The surface covered by this binder, on a DinB superfamily protein from the Terrabacteria group, was made of helices bordered by loops. The helices contributed several histidines and acidic side chains, while the loops supplied tryptophans, a phenylalanine and more aspartates.

Target sequence: MSSETGALLASLGDQRKHILGALDGLDEDALRRPVLPSGWNCLGLVRHLSLDVERLWFRVVTAGRPDLLVPGDAWHADDQPAAAVLDGYRQEIAAADAVIAATPLDRAPAWWPDDAFGDWRLADLRETILHVITETATHAGHLDAARELLDGHRWLVLT

Starting design, a 92-residue minibinder: SGYVSFFRLRKLRKLVKEIEEKFDDPEMVKALEDLLDAVRMSPSLSRKEVARALEGLIAKAKDPEERKIIERMLAIVKSPKMVFLGDFDENQ

Computed backbone of the complex, before any changes:
Amino acid sequence: MSSETGALLASLGDQRKHILGALDGLDEDALRRPVLPSGWNCLGLVRHLSLDVERLWFRVVTAGRPDLLVPGDAWHADDQPAAAVLDGYRQEIAAADAVIAATPLDRAPAWWPDDAFGDWRLADLRETILHVITETATHAGHLDAARELLDGHRWLVLT
Amino acid sequence: SGYVSFFRLRKLRKLVKEIEEKFDDPEMVKALEDLLDAVRMSPSLSRKEVARALEGLIAKAKDPEERKIIERMLAIVKSPKMVFLGDFDENQ
């Protein structure tokens, strides 16, 4: 593994750890309670990260597996147990890491969702990892705000 | 719930393409494309904010049939279950 791939994976890993850590200790009711005006709940956010982010960008786009796409609203987690949603995220992370470890950073997408993003493209795995880091970090910030509103706890507290 | 999922984005993009193909309204197409690009660029852009933007664009539609398509986009953004009902051909 190159030092650049290692640095990117470390940064992505920190964000994924932040996502799960921000939810640690919340019960089922809290995980499903929307506390921000935007209306999402924690489990929906995690399911979105699993399907629209980790699976989409690494297994589908990078590795060329569009057969893994599941139609529907990824943010909708009401019909799954909380443990299954959280475990699903861990499984997608493991599968994504396997794709990243097997793929050069300058490898172009094996498949692209031509009907989703107009002219926008990601050139290679390097740009793909950076995009996923950015989105996961933004959602980690959303979870920090929601966790504080739910019970006052802050996972990563800096002054 | 809260934000625009990948499959909602696919359905919305298909409708923008339909508008582009059926109507001579390049300003509307650009506004709709800019909105969908903002959805991609900002994971903080909520479904409520997208719905509000679409309501503004509905008011600007030049053709009643164009307006109906933008109203379908609004329904996709607002409906928690419309994505599952297959109102649009996702794949064959």
């Amino acid at each position: 593994m190159s030092s650049e791939t290692g640095a990117l994976l470390a940064s992505l890993g920190d964000q994924r750890k932040h996502i799960l850590g921000a939810l640690d200790g919340l019960d089922e009711d809290a995980l499903r309670r929307p506390v921000l005006p935007s209306g999402w709940n924690c489990l929906g956010l995690v399911r979105h990260l699993s399907l629209d982010v980790e699976r989409l960008w690494f297994r589908v786009v990078t590795a060329g597996r569009p057969d893994l796409l599941v139609p529907g609203d990824a943010w909708h987690a009401d019909d799954q147990p909380a443990a299954a949603v959280l475990d699903g995220y861990r499984q997608e992370i493991a599968a994504a890491d396997a794709v990243i470890a097997a793929t050069p950073l300058d490898r172009a997408p094996a498949w692209w969702p031509d009907d989703a993003f107009g002219d926008w493209r990601l050139a290679d795995l390097r740009e793909t990892i950076l995009h996923v880091i950015t989105e996961t970090a933004t959602h980690a910030g959303h979870l920090d705000a929601a966790r504080e509103l739910l019970d006052g706890h802050r996972w990563l507290v800096l002054t | 719930s809260g934000y625009v999922s990948f499959f909602r984005l696919r359905k919305l993009r298909k409708l923008v393409k339909e508008i582009e193909e059926k109507f001579d309204d390049p300003e509307m197409v650009k506004a709709l494309e800019d909105l969908l690009d903002a959805v991609r660029m900002s994971p903080s852009l909520s479904r409520k904010e997208v719905a509000r933007a679409l309501e503004g664009l509905i008011a600007k539609a030049k053709d009643p049939e164009e307006r109906k398509i933008i109203e379908r986009m609004l329904a996709i953004v607002k409906s928690p279950k419309m994505v599952f009902l297959g109102d649009f051909d996702e794949n064959q």

Nothing was measured in a laboratory: every structure and outcome here came from computer prediction. In each trial, a script mutated the best design so far, called the incumbent, and the variant was compared with it.

## Trial 1: Position 13

Arg13 to Glu on the binder sent predicted binding far below that of the starting design. From the first helix, the arginine had lain against the target's loop of Asp115, Ala116, Phe117 and Gly118. The variant could not be placed reliably, so its contacts were unknown. A shorter, negative side chain probably covered this loop less well and was repelled by Asp115. Arg13 stayed.

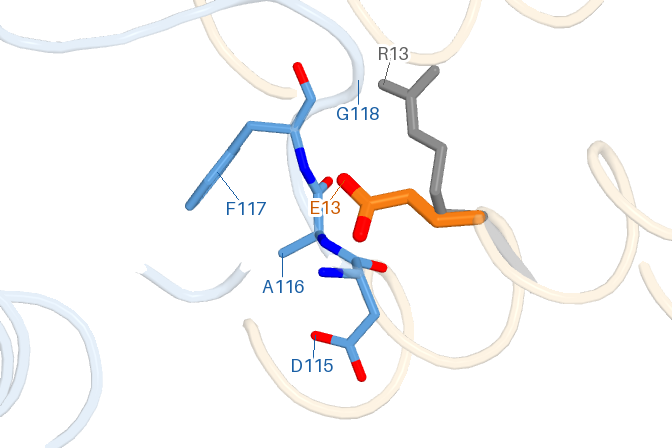
Arg13 to Glu, overlaid on the earlier design's pose near Asp115, Ala116, Phe117 and Gly118, with the old side chain gray, the new one orange and target residues blue. Dashes in these pictures mark polar contacts in a single prediction; a bond that most other predictions lack is treated as absent in the text.

## Trial 2: Position 3

The Tyr3 to Lys mutant was classed as strongly affinity-reducing in the prediction. In the binder's N-terminal loop, the tyrosine had rested against the target's Trp40, Trp75 and His142 and hydrogen-bonded to Trp40. Again, no trustworthy arrangement of the complex emerged. A flexible, charged chain was presumably a poor substitute for a flat ring among these aromatic neighbors, and the mutation was dropped.

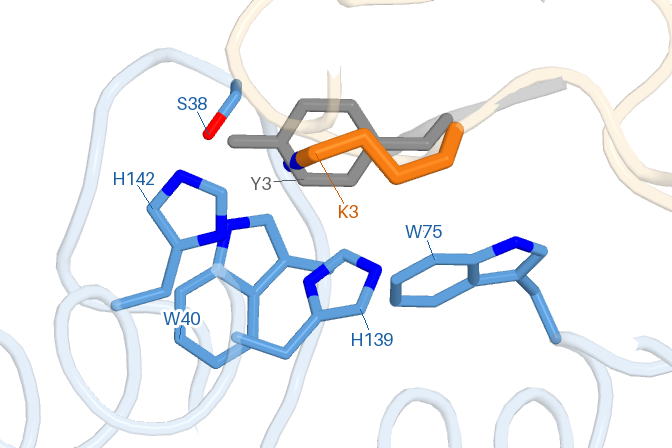
Tyr3 to Lys, overlaid on the earlier design's pose near the target's Trp40, Trp75 and His142.

## Trial 3: Position 8

Once Arg8 to Tyr was introduced, the design became a tighter binder in the model and took over as incumbent. The arginine, in the first helix, had formed a salt bridge with the target's Asp73. Tyrosine gave up that charge pairing but still leaned on the aspartate.

The binder also shifted on the target. Its Tyr3 stopped packing against the target's Trp40 and Trp75, settling against Glu135 and hydrogen-bonding to Thr138. The binder's Ser1 gained a backbone hydrogen bond to the target's His131, while its Ser5 lost its packing with Asp73. The benefit may have come from this rearrangement more than from the new ring itself.

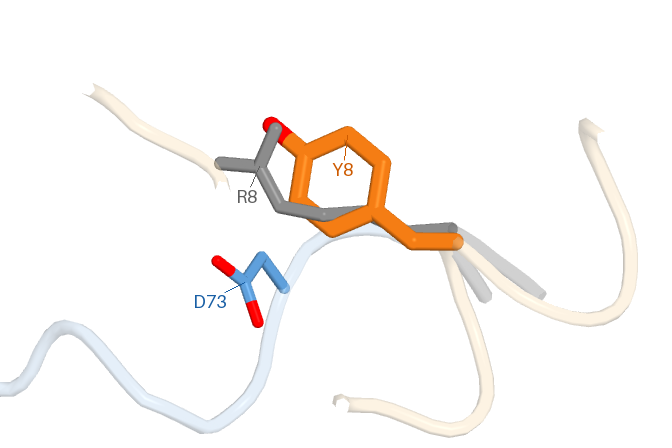
Arg8 to Tyr beside the target's Asp73.

## Trial 4: Position 3

Tyr3 to Phe on the binder raised predicted binding over the incumbent and was carried forward. The ring kept its place against the target's Glu135, Thr138 and His139, but without a hydroxyl it lost the hydrogen bond to Thr138. Nearby, the binder's Ser1 traded its bond to the target's His131 for a backbone-to-backbone bond with Asp52 and a contact with Phe117. The ring's packing seemed to matter more than its hydrogen bond, although these contacts did not clearly explain the gain.

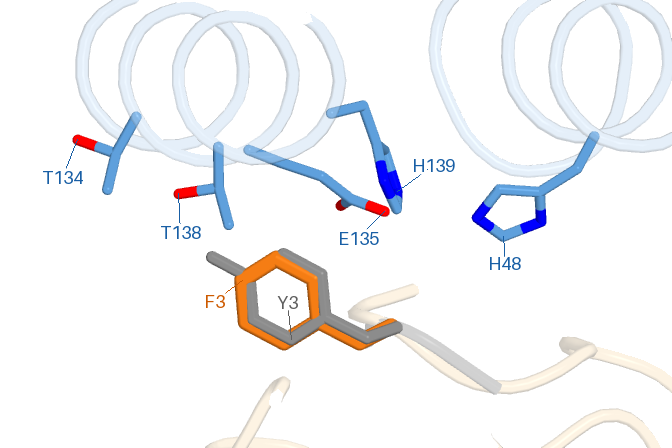
Tyr3 to Phe near the target's Glu135, Thr138 and His139.

## Trial 5: Positions 85 and 88

The double mutant Leu85 to Pro and Phe88 to Tyr was predicted to be affinity-enhancing and became the incumbent. Both positions lay in the binder's C-terminal loop. Leucine had packed against the target's Trp40, Trp75 and His142. Proline kept Trp75 and His142, added His139, and made backbone hydrogen bonds to Ser38 and Trp40. At position 88, phenylalanine had touched the target's Leu36, and tyrosine reached Pro37 as well.

Elsewhere, the binder's Asp87 replaced its packing on the target's Ser38 with a backbone-to-backbone bond, and its Phe3 gained a backbone bond to Trp75. Its Ser1 returned to His131, leaving Asp52 and Phe117. Proline restricts backbone rotation and may have held the tail in a shape suited to hydrogen bonding, but neither mutation was tested alone, so the credit belonged to the pair.

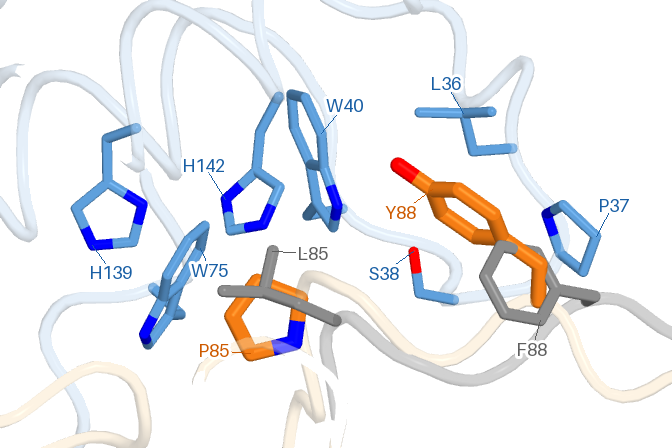
Leu85 to Pro and Phe88 to Tyr among the target's Leu36, Pro37, Ser38, Trp40, Trp75, His139 and His142.

## Trial 6: Position 7

With Phe7 changed to Glu, the design was predicted to bind neither more tightly nor more weakly, so the incumbent stayed. This first-helix phenylalanine had touched the target's Gly72 and Asp73, whereas glutamate touched only Gly72. The binder's last residue, Gln92, also picked up contacts with the target's Pro37 and Ser38. The ring's contact with Asp73 appeared to be worth little.

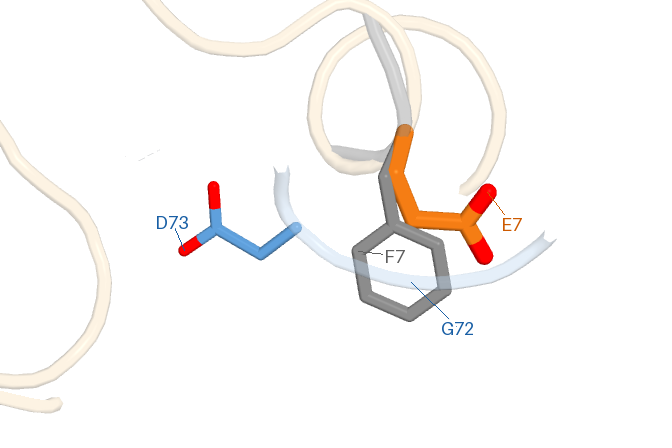
Phe7 to Glu beside the target's Gly72 and Asp73.

## Trial 7: Positions 7 and 49

Phe7 to Glu together with Glu49 to Gln left predicted binding flat, and neither was kept. Glu7 again held the target's Gly72 and lost Asp73. Position 49, in the binder's third helix, had no lasting contact with the target as either residue, which probably explained why removing its charge mattered so little. The binder's Ser1 regained the target's Asp52 and Phe117 without evident benefit.

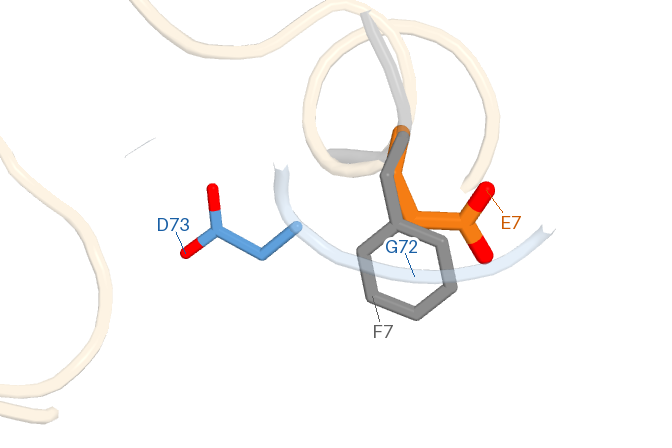
Phe7 to Glu, from the variant also carrying Glu49 to Gln, with the target's Gly72 and Asp73.

## Trial 8: Positions 7 and 41

The mutant combining Phe7 to Glu with Met41 to Gln was classed as affinity-neutral in the model and set aside. Position 7 once more retained only the target's Gly72, and the binder's Ser1 bonded to the backbone of Asp52. In the binder's second helix, neither methionine nor the more polar glutamine engaged the target consistently, even though the neighboring Arg40 belonged to the interface.

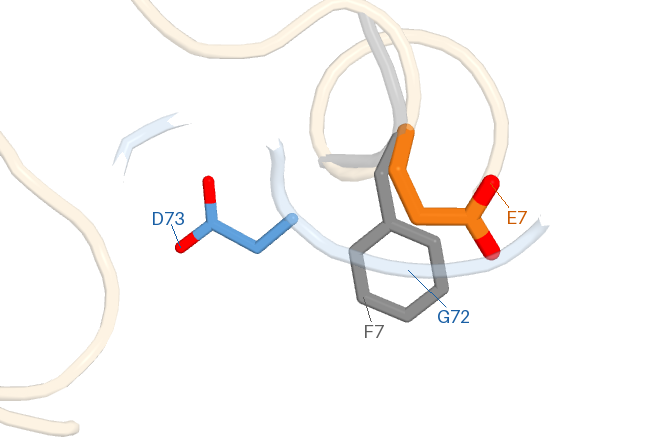
Phe7 to Glu, from the variant also carrying Met41 to Gln, with the target's Gly72 and Asp73.

## Trial 9: Position 56

After Gly56 to Ser was introduced, the binder was expected to hold about as tightly as the incumbent, which remained in place. Serine is generally somewhat better suited to a helix than glycine, but this third-helix position made no persistent contact with the target before or after.

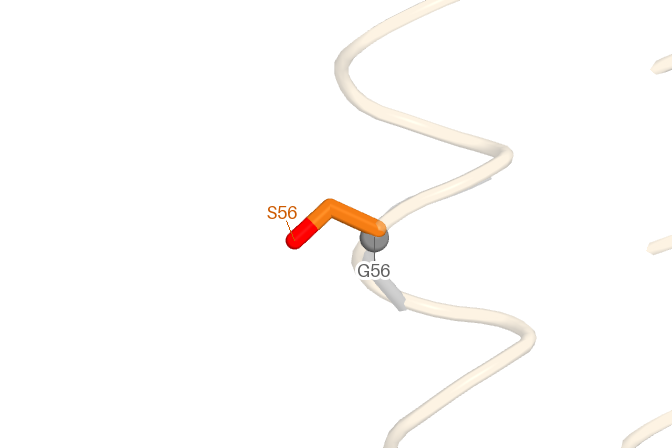
Gly56 to Ser, with no target residue near enough to be drawn.

## Trial 10: Positions 7 and 56

Phe7 to Glu plus Gly56 to Ser left computed binding level with the incumbent, and the pair was discarded. Glu7 kept the target's Gly72 without Asp73, and Ser56 stayed clear of the interface. The binder's Ser1 picked up the target's Asp52 and Phe117, and its Pro43 made a backbone hydrogen bond to His142. Two individually neutral mutations thus stayed neutral together, despite the added contacts.

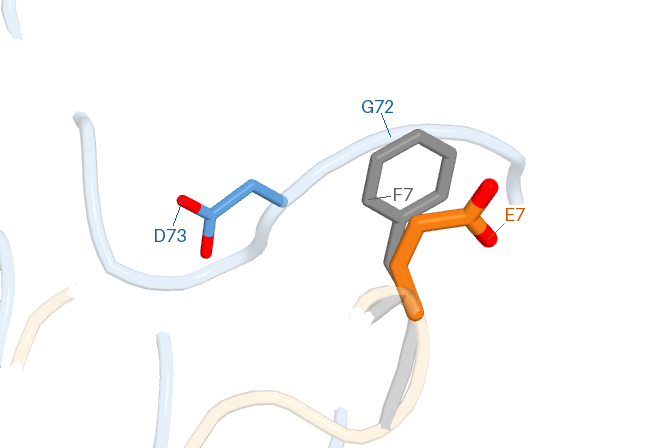
Phe7 to Glu, from the variant also carrying Gly56 to Ser, with the target's Gly72 and Asp73.

## Trial 11: Position 11

The Lys11 to Glu mutant was predicted to be affinity-neutral and was not retained. Neither side chain made a stable contact with the target. This charge reversal lay in the same binder helix as the one at Arg13, and the contrast suggested that charge mattered where a residue actually met the target.

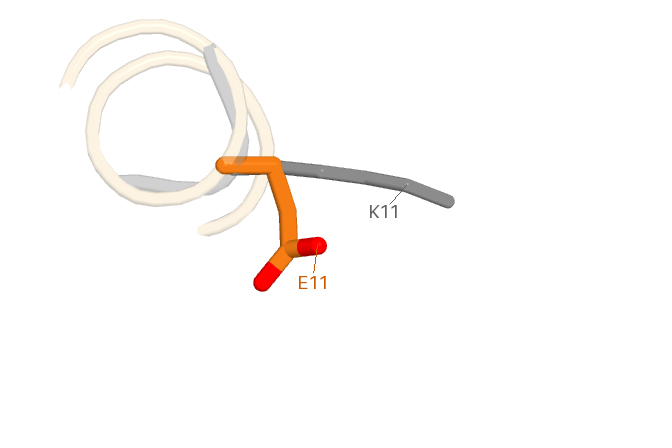
Lys11 to Glu, with no target residue within drawing range.

## Trial 12: Position 79

Once Ser79 became Asp, the modelled binder was no tighter and no weaker, so the incumbent stood. This loop position had no sustained contact with the target in either form, leaving the new charge without an obvious partner there. The backbone bond from the binder's Pro43 to the target's His142 reappeared, again without an evident gain.

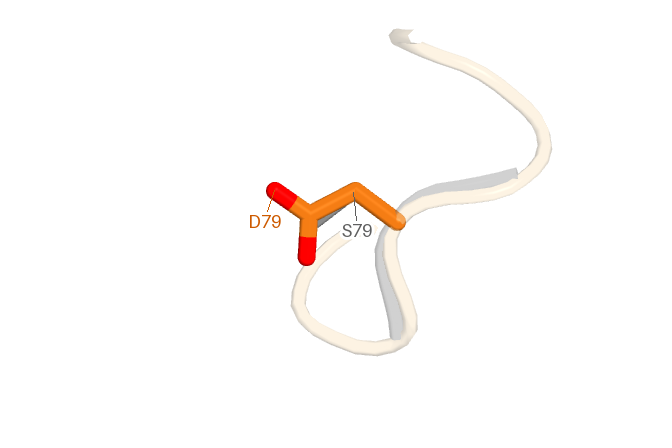
Ser79 to Asp, with no target residue close enough to show.

## Trial 13: Position 4

Val4 to Phe on the binder kept predicted binding roughly unchanged and was not adopted. Valine, in the N-terminal loop, had only grazed the target's His48 and Trp75. The larger ring brushed Asp52 too, but made no substantial contact. Meanwhile, the binder's Phe3 lost its backbone bond to the target's Trp75, and its Leu9 lost Phe117. The extra bulk apparently found no pocket to fill.

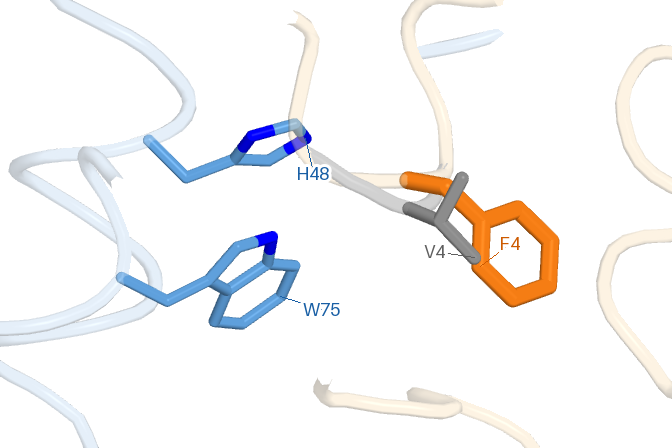
Val4 to Phe near the target's His48 and Trp75.

## Trial 14: Position 84

The Phe84 to Leu mutant was rated strongly affinity-reducing by the prediction and was rejected. In the incumbent, this C-terminal loop residue had only skimmed the target's Ser38, and leucine made no lasting contact. Yet the binder shifted. Its Phe3 left the target's Glu135 and Thr138 for Trp40, Trp75 and His142, much like the starting arrangement, and its Ser1 lost His131.

The direct contacts of Phe84 could not explain so large a loss. Its ring may have supported the binder's own shape, helping to position both ends of the chain.

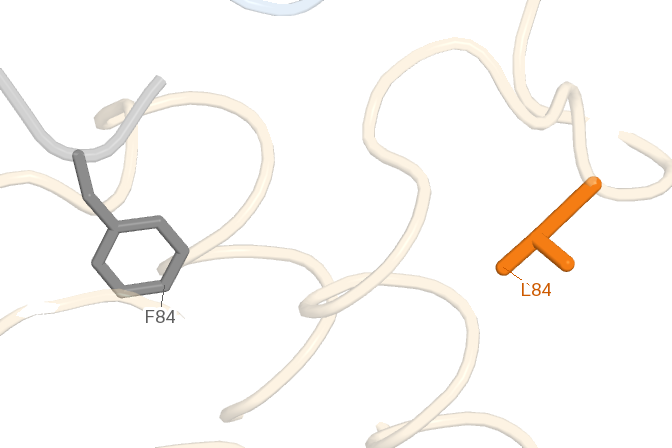
Phe84 to Leu, with the old binder overlaid on the new pose and no target residue near enough to be drawn.

## Trial 15: Position 3

With Phe3 replaced by Trp, the design became a weaker binder in the model, and phenylalanine stayed. Tryptophan kept the backbone bond to the target's Trp75, added one to Glu135 and still rested on Thr138. However, it lost the packing against Glu135 and His139. The double ring was probably too large to sit as the single ring had.

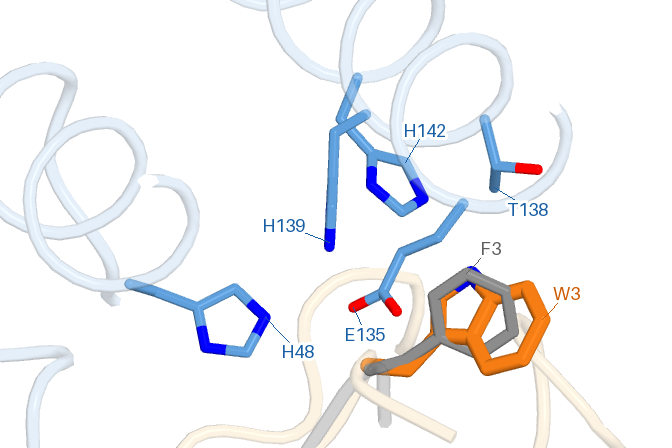
Phe3 to Trp near the target's Glu135, Thr138, His139 and His142.

## Trial 16: Position 3

Phe3 to Tyr on the binder left predicted binding about even with the incumbent, which was retained. Tyrosine preserved the packing on the target's Glu135, Thr138 and His139 and the backbone bond to Trp75, and restored the hydrogen bond to Thr138. The binder's Ser1 also gained the target's Asp52 and Phe117. Phenylalanine's advantage in trial 4 therefore did not recur with the altered C-terminal loop, suggesting that the hydroxyl's effect depended on context.

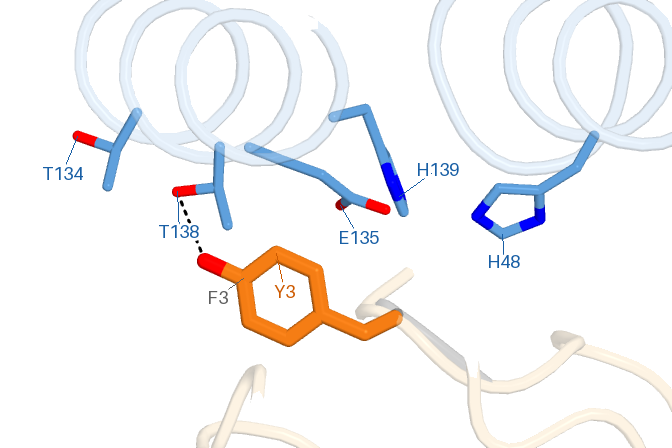
Phe3 to Tyr near the target's Glu135, Thr138 and His139.

## Trial 17: Position 7

The Phe7 to Tyr mutant was computed to be affinity-neutral and was not carried forward. Both rings lay against the target's Gly72 and Asp73, and the binder's Ser1 again added Asp52 and Phe117. Since glutamate had also been tolerated, this position seemed to place few demands on its side chain.

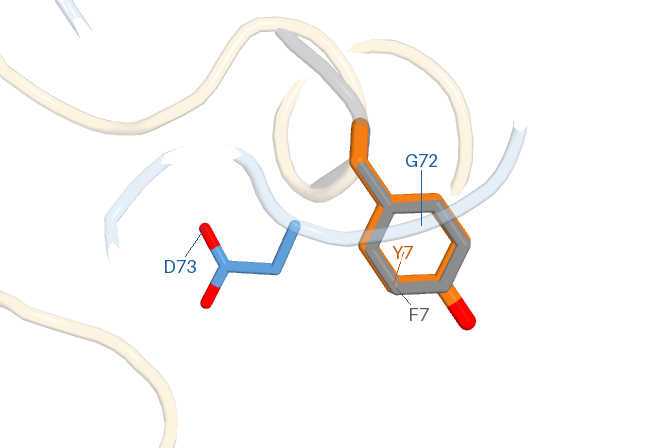
Phe7 to Tyr beside the target's Gly72 and Asp73.

## The final design

The best design overall came from trial 5 and carried Tyr3 to Phe, Arg8 to Tyr, Leu85 to Pro and Phe88 to Tyr. Its interface was modelled with confidence, and its predicted binding was far better than at the start.

Final sequence: SGFVSFFYLRKLRKLVKEIEEKFDDPEMVKALEDLLDAVRMSPSLSRKEVARALEGLIAKAKDPEERKIIERMLAIVKSPKMVFPGDYDENQ

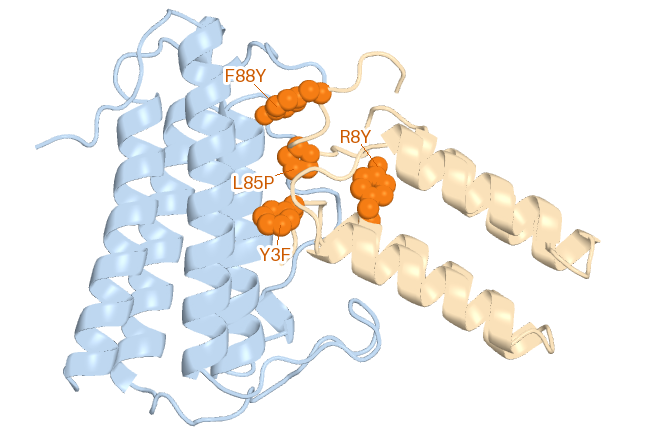
The whole final complex, with the target pale blue, the binder pale orange and side chains that differ from the start as orange spheres.

For this target, the predictions favored a single aromatic ring, Phe or Tyr, at binder position 3, lying against the target's Glu135, Thr138 and His139. In the first helix they favored Tyr8 over arginine beside the target's Asp73, and Arg13 along the target's loop from Ala116 to Gly118. The binder's Phe6, Leu9 and Arg40 gathered around the target's Phe117, and its Arg10 formed a salt bridge with Asp115, although these four were never varied. In the tail, the predictions favored keeping Phe84 and pairing Pro85 with Tyr88, with the proline against the target's Trp75, His139 and His142 and the tyrosine against Leu36 and Pro37.

The substitutions tried at binder positions 4, 7, 11, 41, 49, 56 and 79 made little predicted difference. Those to avoid, according to the predictions, were glutamate at 13, lysine or tryptophan at 3, and leucine at 84.